# A nanobody against the bacterial toxin RelE3

The starting design is a nanobody that meets the bacterial toxin RelE3 with all three binding loops. CDR3 runs alongside a strand near the toxin's N terminus, while CDR1 and CDR2 lie against the neighboring helices.

Target sequence: MILDFKKSFAKDLKKRKTDKQLMKRARQVIQAVEAARDIRAIRNLKKLKAQGNHYRIRVGAYRLGLIIEDDTVCFVRCLHRSEIYRYFP

Starting nanobody: EVQLVESGGGLVQPGGSLTLSCAASGSIDEIFRAAWYRQAPGKKRELVAGIFFGNLTSYMDSVKGRFTISRDNAKNSVYLQMNSLRAEDTAVYYCTARVILPGSPNVKPYWGQGTLVTVSS

Every structure and every effect on binding described here is computed rather than measured. Numbering is sequential along each chain and follows no antibody scheme.

In CDR3, the binder's P105 and V107 pair backbone to backbone with target K7 and F5. In CDR1, F32 rests on a hydrophobic patch, and D29, E30 and R33 form salt bridges with target K7, K14 and E34, respectively. CDR2 sets F52, F53 and L56 against the helices. Each round mutates the current lead, the best design so far, beginning with this one.

## Around the three loops

Round 1 makes I100→Y in CDR3, where the isoleucine leans against target K7. Predicted affinity falls sharply, and the variant cannot be placed on the target with confidence. A rigid aromatic ring may be too large for a space that suits a compact, branched side chain.

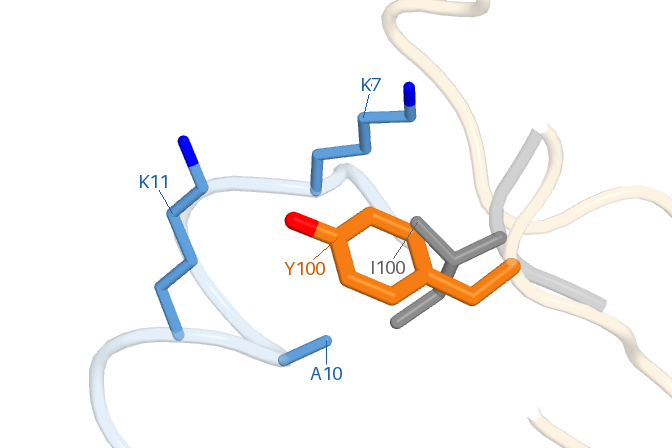
I100→Y beside target K7, A10 and K11, with the old side chain in gray, the new one in orange and target residues in blue. Here and below, any dashes link polar atoms that lie close in one sampled model; the description keeps to bonds found in a majority of the models.

Round 2 tries T57→Q in CDR2, at a residue that makes a backbone hydrogen bond with target R27. The prediction is essentially unchanged. Glutamine keeps the bond, as might be expected of a main-chain contact, and the current lead retains threonine.

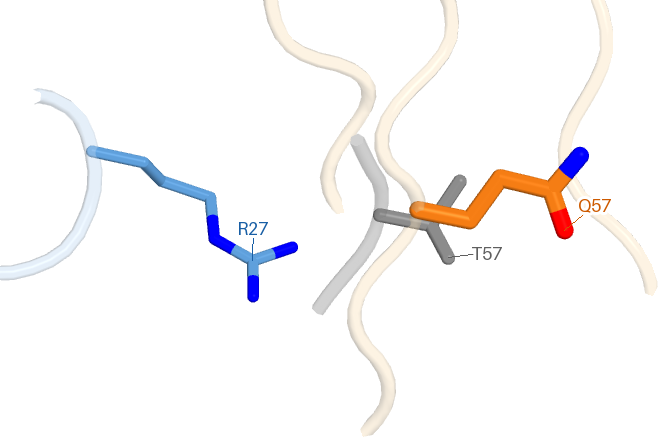
T57→Q next to target R27.

In round 3, F32→S replaces the CDR1 ring that sits among target F5, F9, A10 and L13. The variant scores far below the current lead. No reliable binding arrangement emerges, probably because a small polar serine cannot cover this nonpolar patch between strand and helix.

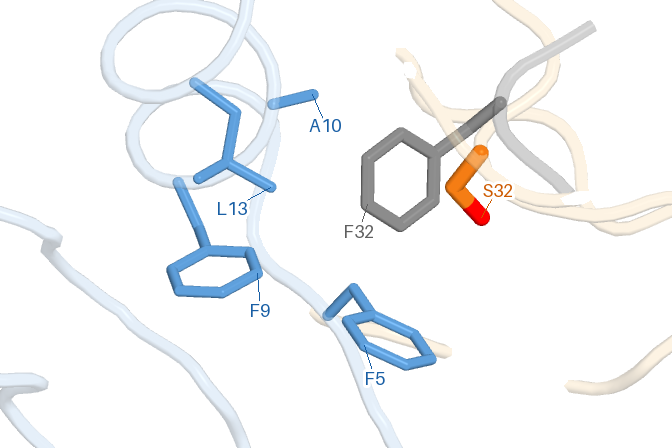
F32→S laid onto the earlier design's pose, with target F5, F9, A10 and L13.

Round 4 returns to the isoleucine against target K7 with I100→W. The calculation strongly disfavors it and leaves the nanobody's placement uncertain. Tryptophan is larger still than tyrosine, so both results suggest limited room here.

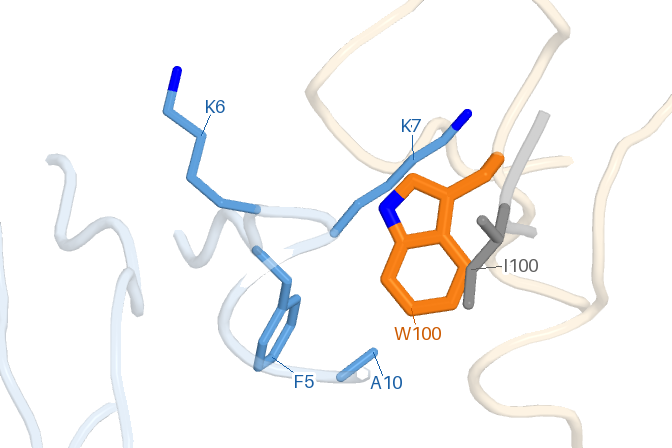
I100→W near target F5, K6, K7 and A10.

Round 5 puts F32→T at the contact with target F5, F9, A10 and L13. Computed binding goes down steeply, again without a dependable pose. Threonine has one more methyl group than serine, but that appears to be a poor substitute for a broad ring.

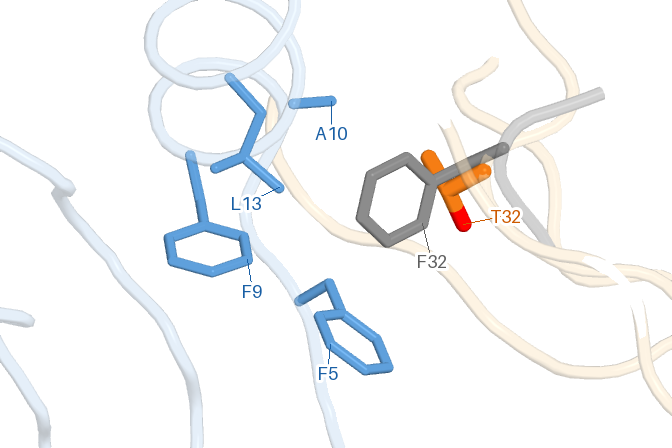
F32→T overlaid on the earlier design's pose, among target F5, F9, A10 and L13.

Round 6, D29→N, removes the charge from CDR1's salt bridge with target K7. The variant comes out about level and is not kept. Asparagine only grazes K7, and binder F52 loses contact with target L13. The salt bridge seems to contribute little, as is common for charge pairs that compete with water.

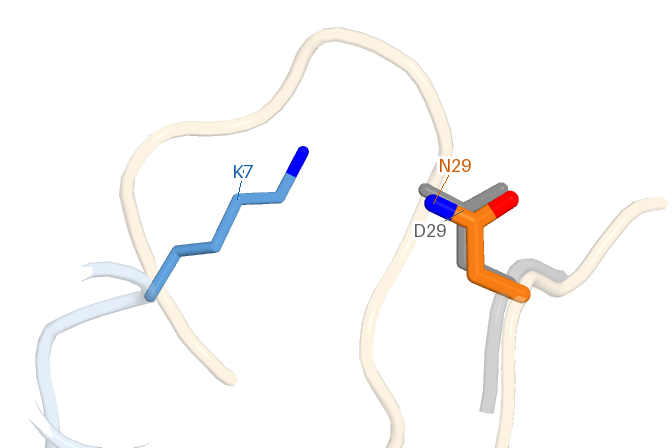
D29→N beside target K7.

Round 7 introduces L56→W in CDR2, where leucine lies along target M23, K24 and R27. Predicted affinity holds steady, and leucine stays. Of those contacts, tryptophan keeps only R27, and binder T57 loses its backbone bond to that residue. A broad ring against the arginine may offset the losses.

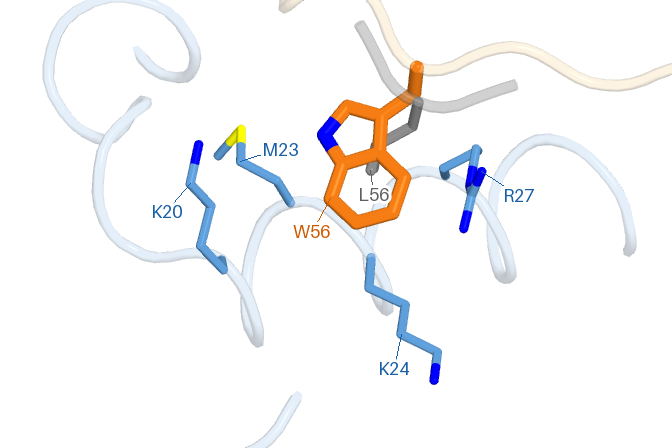
L56→W with target K20, M23, K24 and R27.

With F32→G, round 8 removes the side chain facing target F5, F9, A10 and L13. This variant comes out far behind and has no trustworthy pose. Together, serine, threonine and glycine suggest that the patch needs a large hydrophobic partner, although other large residues are untested.

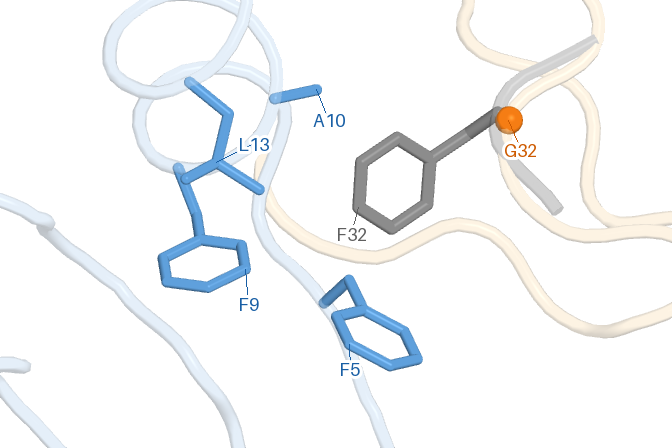
F32→G placed on the earlier design's pose, facing target F5, F9, A10 and L13.

## The target strand and its surroundings

Round 9 makes R98→T in CDR3, shortening a side chain that rests on target F5. Predicted affinity falls a long way, so the starting design remains the current lead. Threonine still touches F5, binder V107 gains contact with target K7, and binder D29 loses its salt bridge. Since round 6 gives up that bridge at no evident cost, these contacts do not explain the drop.

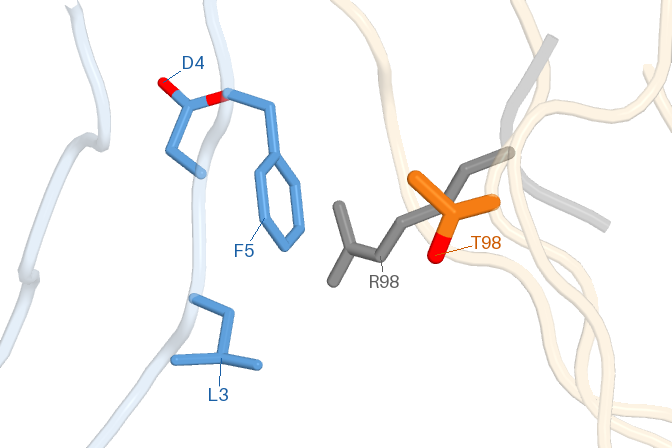
R98→T alongside target L3, D4 and F5.

Round 10 tests S104→E at a CDR3 serine that only brushes target K7. Computed binding goes up, and the variant becomes the current lead. E104 makes a backbone hydrogen bond with K7 and binder N106 settles against target K6, while binder D29's salt bridge is lost. The loop may sit better along the strand, and a negative charge plausibly suits these lysines, though E104 forms no salt bridge in the model.

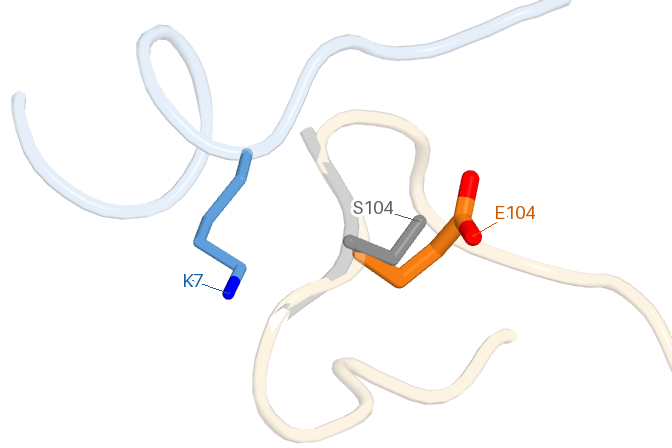
S104→E next to target K7.

In round 11, N106→G removes a CDR3 side chain from a residue that now hydrogen-bonds to target D4 and K6 and lies against K6. The result scores far below the current lead, with no credible placement. Lost polar contacts could be responsible, as could glycine's flexibility between the two binder residues that pair with the target backbone.

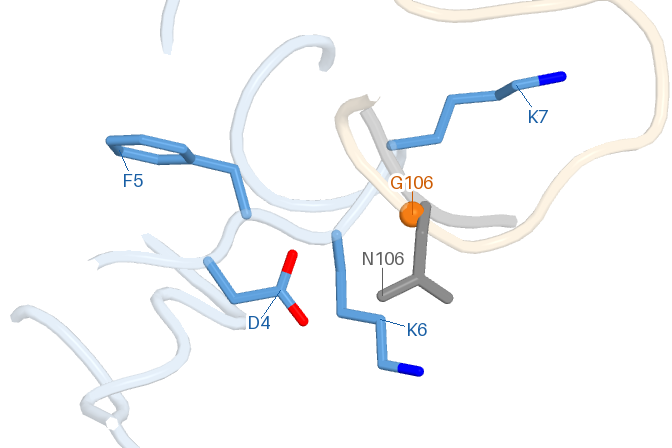
N106→G laid onto the earlier design's pose, along target D4, F5, K6 and K7.

Round 12, R33→I, exchanges CDR1's salt bridge partner for target E34 with a hydrophobic residue. The calculation favors the mutation, which joins E104 in the current lead. Isoleucine contacts target F5, and binder R98 gains a hydrogen bond to the backbone of target L3, while binder I100 loses a contact with target A10. Covering more of F5 appears to be worth more than the charge pair.

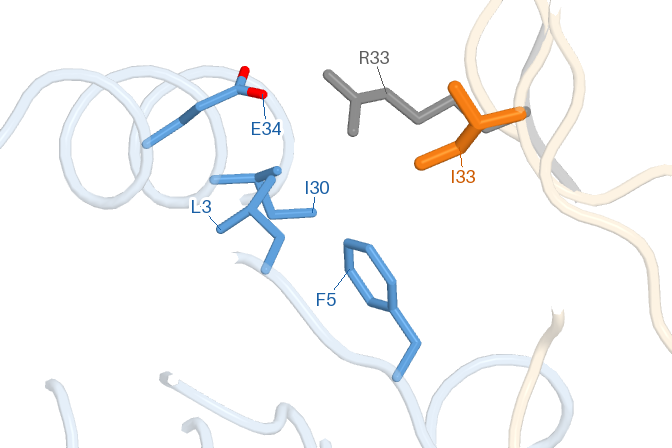
R33→I among target L3, F5, I30 and E34.

## The helix facing CDR2 and the strand facing CDR3

Round 13 adds a hydroxyl through F52→Y, on a CDR2 ring that in the current lead touches target A26, R27 and I30. Predicted affinity rises, and the mutation is carried forward. Tyrosine lies against target R27 and Q31 and hydrogen-bonds to Q31. The likely benefit is that the ring still covers the helix while its tip finds a polar partner.

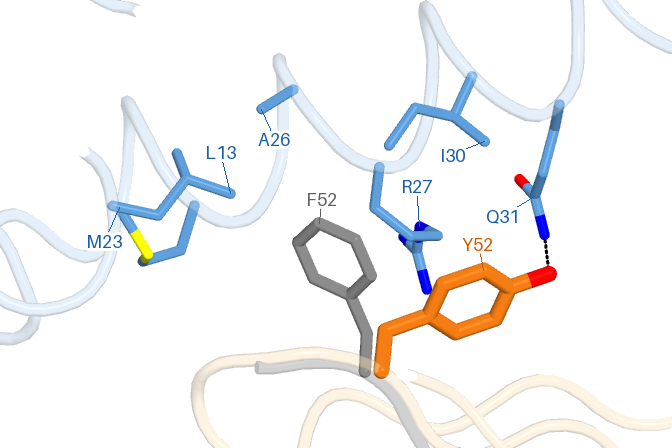
F52→Y with target residues including A26, R27, I30 and Q31.

Round 14 tries V107→I in CDR3, where valine touches target F5 and pairs with its backbone. The two designs score about the same, so valine remains. Isoleucine preserves both interactions and also reaches target K6 and K7, while binder R98 gains contact with target L3. Additional contacts do not always bring better predicted binding.

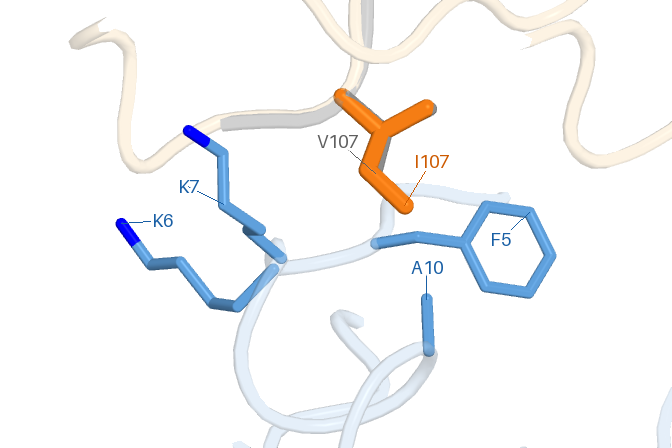
V107→I beside target F5, K6, K7 and A10.

Round 15 makes N106→S, at an asparagine that now rests against target K6 and hydrogen-bonds to it. Computed binding hardly moves, and the current lead stands. Serine keeps the hydrogen bond, and binder V107 picks up contact with K6. Set beside glycine in round 11, this suggests that a small polar residue suffices, whether through its bond or by keeping the loop less flexible.

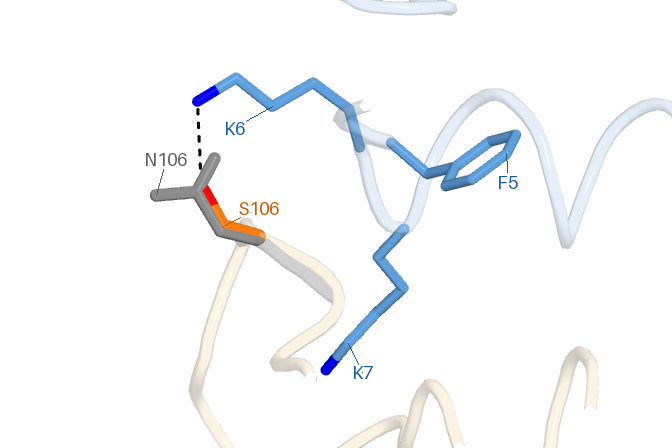
N106→S near target F5, K6 and K7.

In round 16, Y52→K replaces the CDR2 ring that contacts target R27 and bonds to Q31. The variant comes out behind, so tyrosine stays. Lysine still touches R27 but loses Q31, while binder D29 regains its salt bridge with target K7. Losing the ring and its hydrogen bond probably matters, and a positive charge beside an arginine may add to the cost.

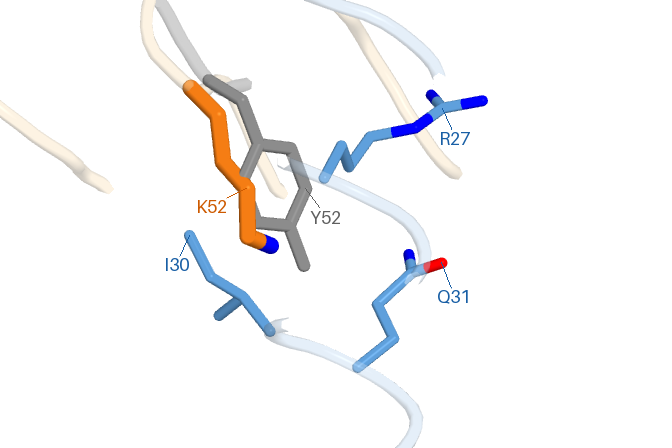
Y52→K facing target R27, I30 and Q31.

Round 17 applies S58→T to a CDR2 serine that hydrogen-bonds to target Q31. Predicted affinity stays about where it is, and the mutation is not adopted. Threonine makes only glancing contact with target R27 and Q31, which suggests that the serine's bond is dispensable.

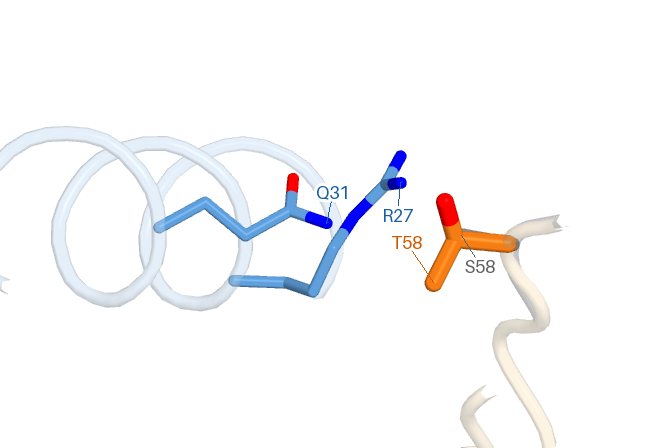
S58→T beside target R27 and Q31.

## The whole interface

The best design carries R33→I + F52→Y + S104→E. It comes out far ahead of the starting design in the prediction, and its interface is modelled with confidence.

Final nanobody: EVQLVESGGGLVQPGGSLTLSCAASGSIDEIFIAAWYRQAPGKKRELVAGIYFGNLTSYMDSVKGRFTISRDNAKNSVYLQMNSLRAEDTAVYYCTARVILPGEPNVKPYWGQGTLVTVSS

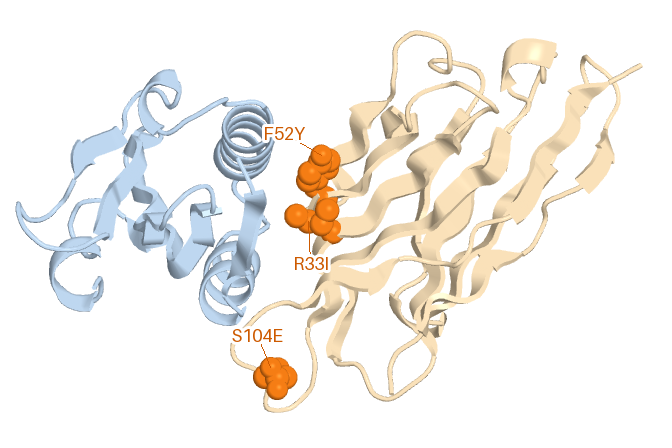
The final complex, with the target in pale blue, the binder in pale orange and the side chains that differ from the start as orange spheres.

Against RelE3, the predictions favor hydrophobic cover around target F5, supplied by phenylalanine at binder position 32 and isoleucine at 33. Along the strand, they favor a CDR3 that pairs with the target backbone, with arginine at 98, isoleucine at 100, glutamate at 104, asparagine or serine at 106, and valine or isoleucine at 107. On the helix, they favor tyrosine at binder position 52, within reach of target Q31.

Binder positions 29, 56, 57 and 58 each tolerate the one substitution tried. The changes to avoid, by these calculations, are small residues at 32, lysine at 52, threonine at 98, large aromatics at 100 and glycine at 106.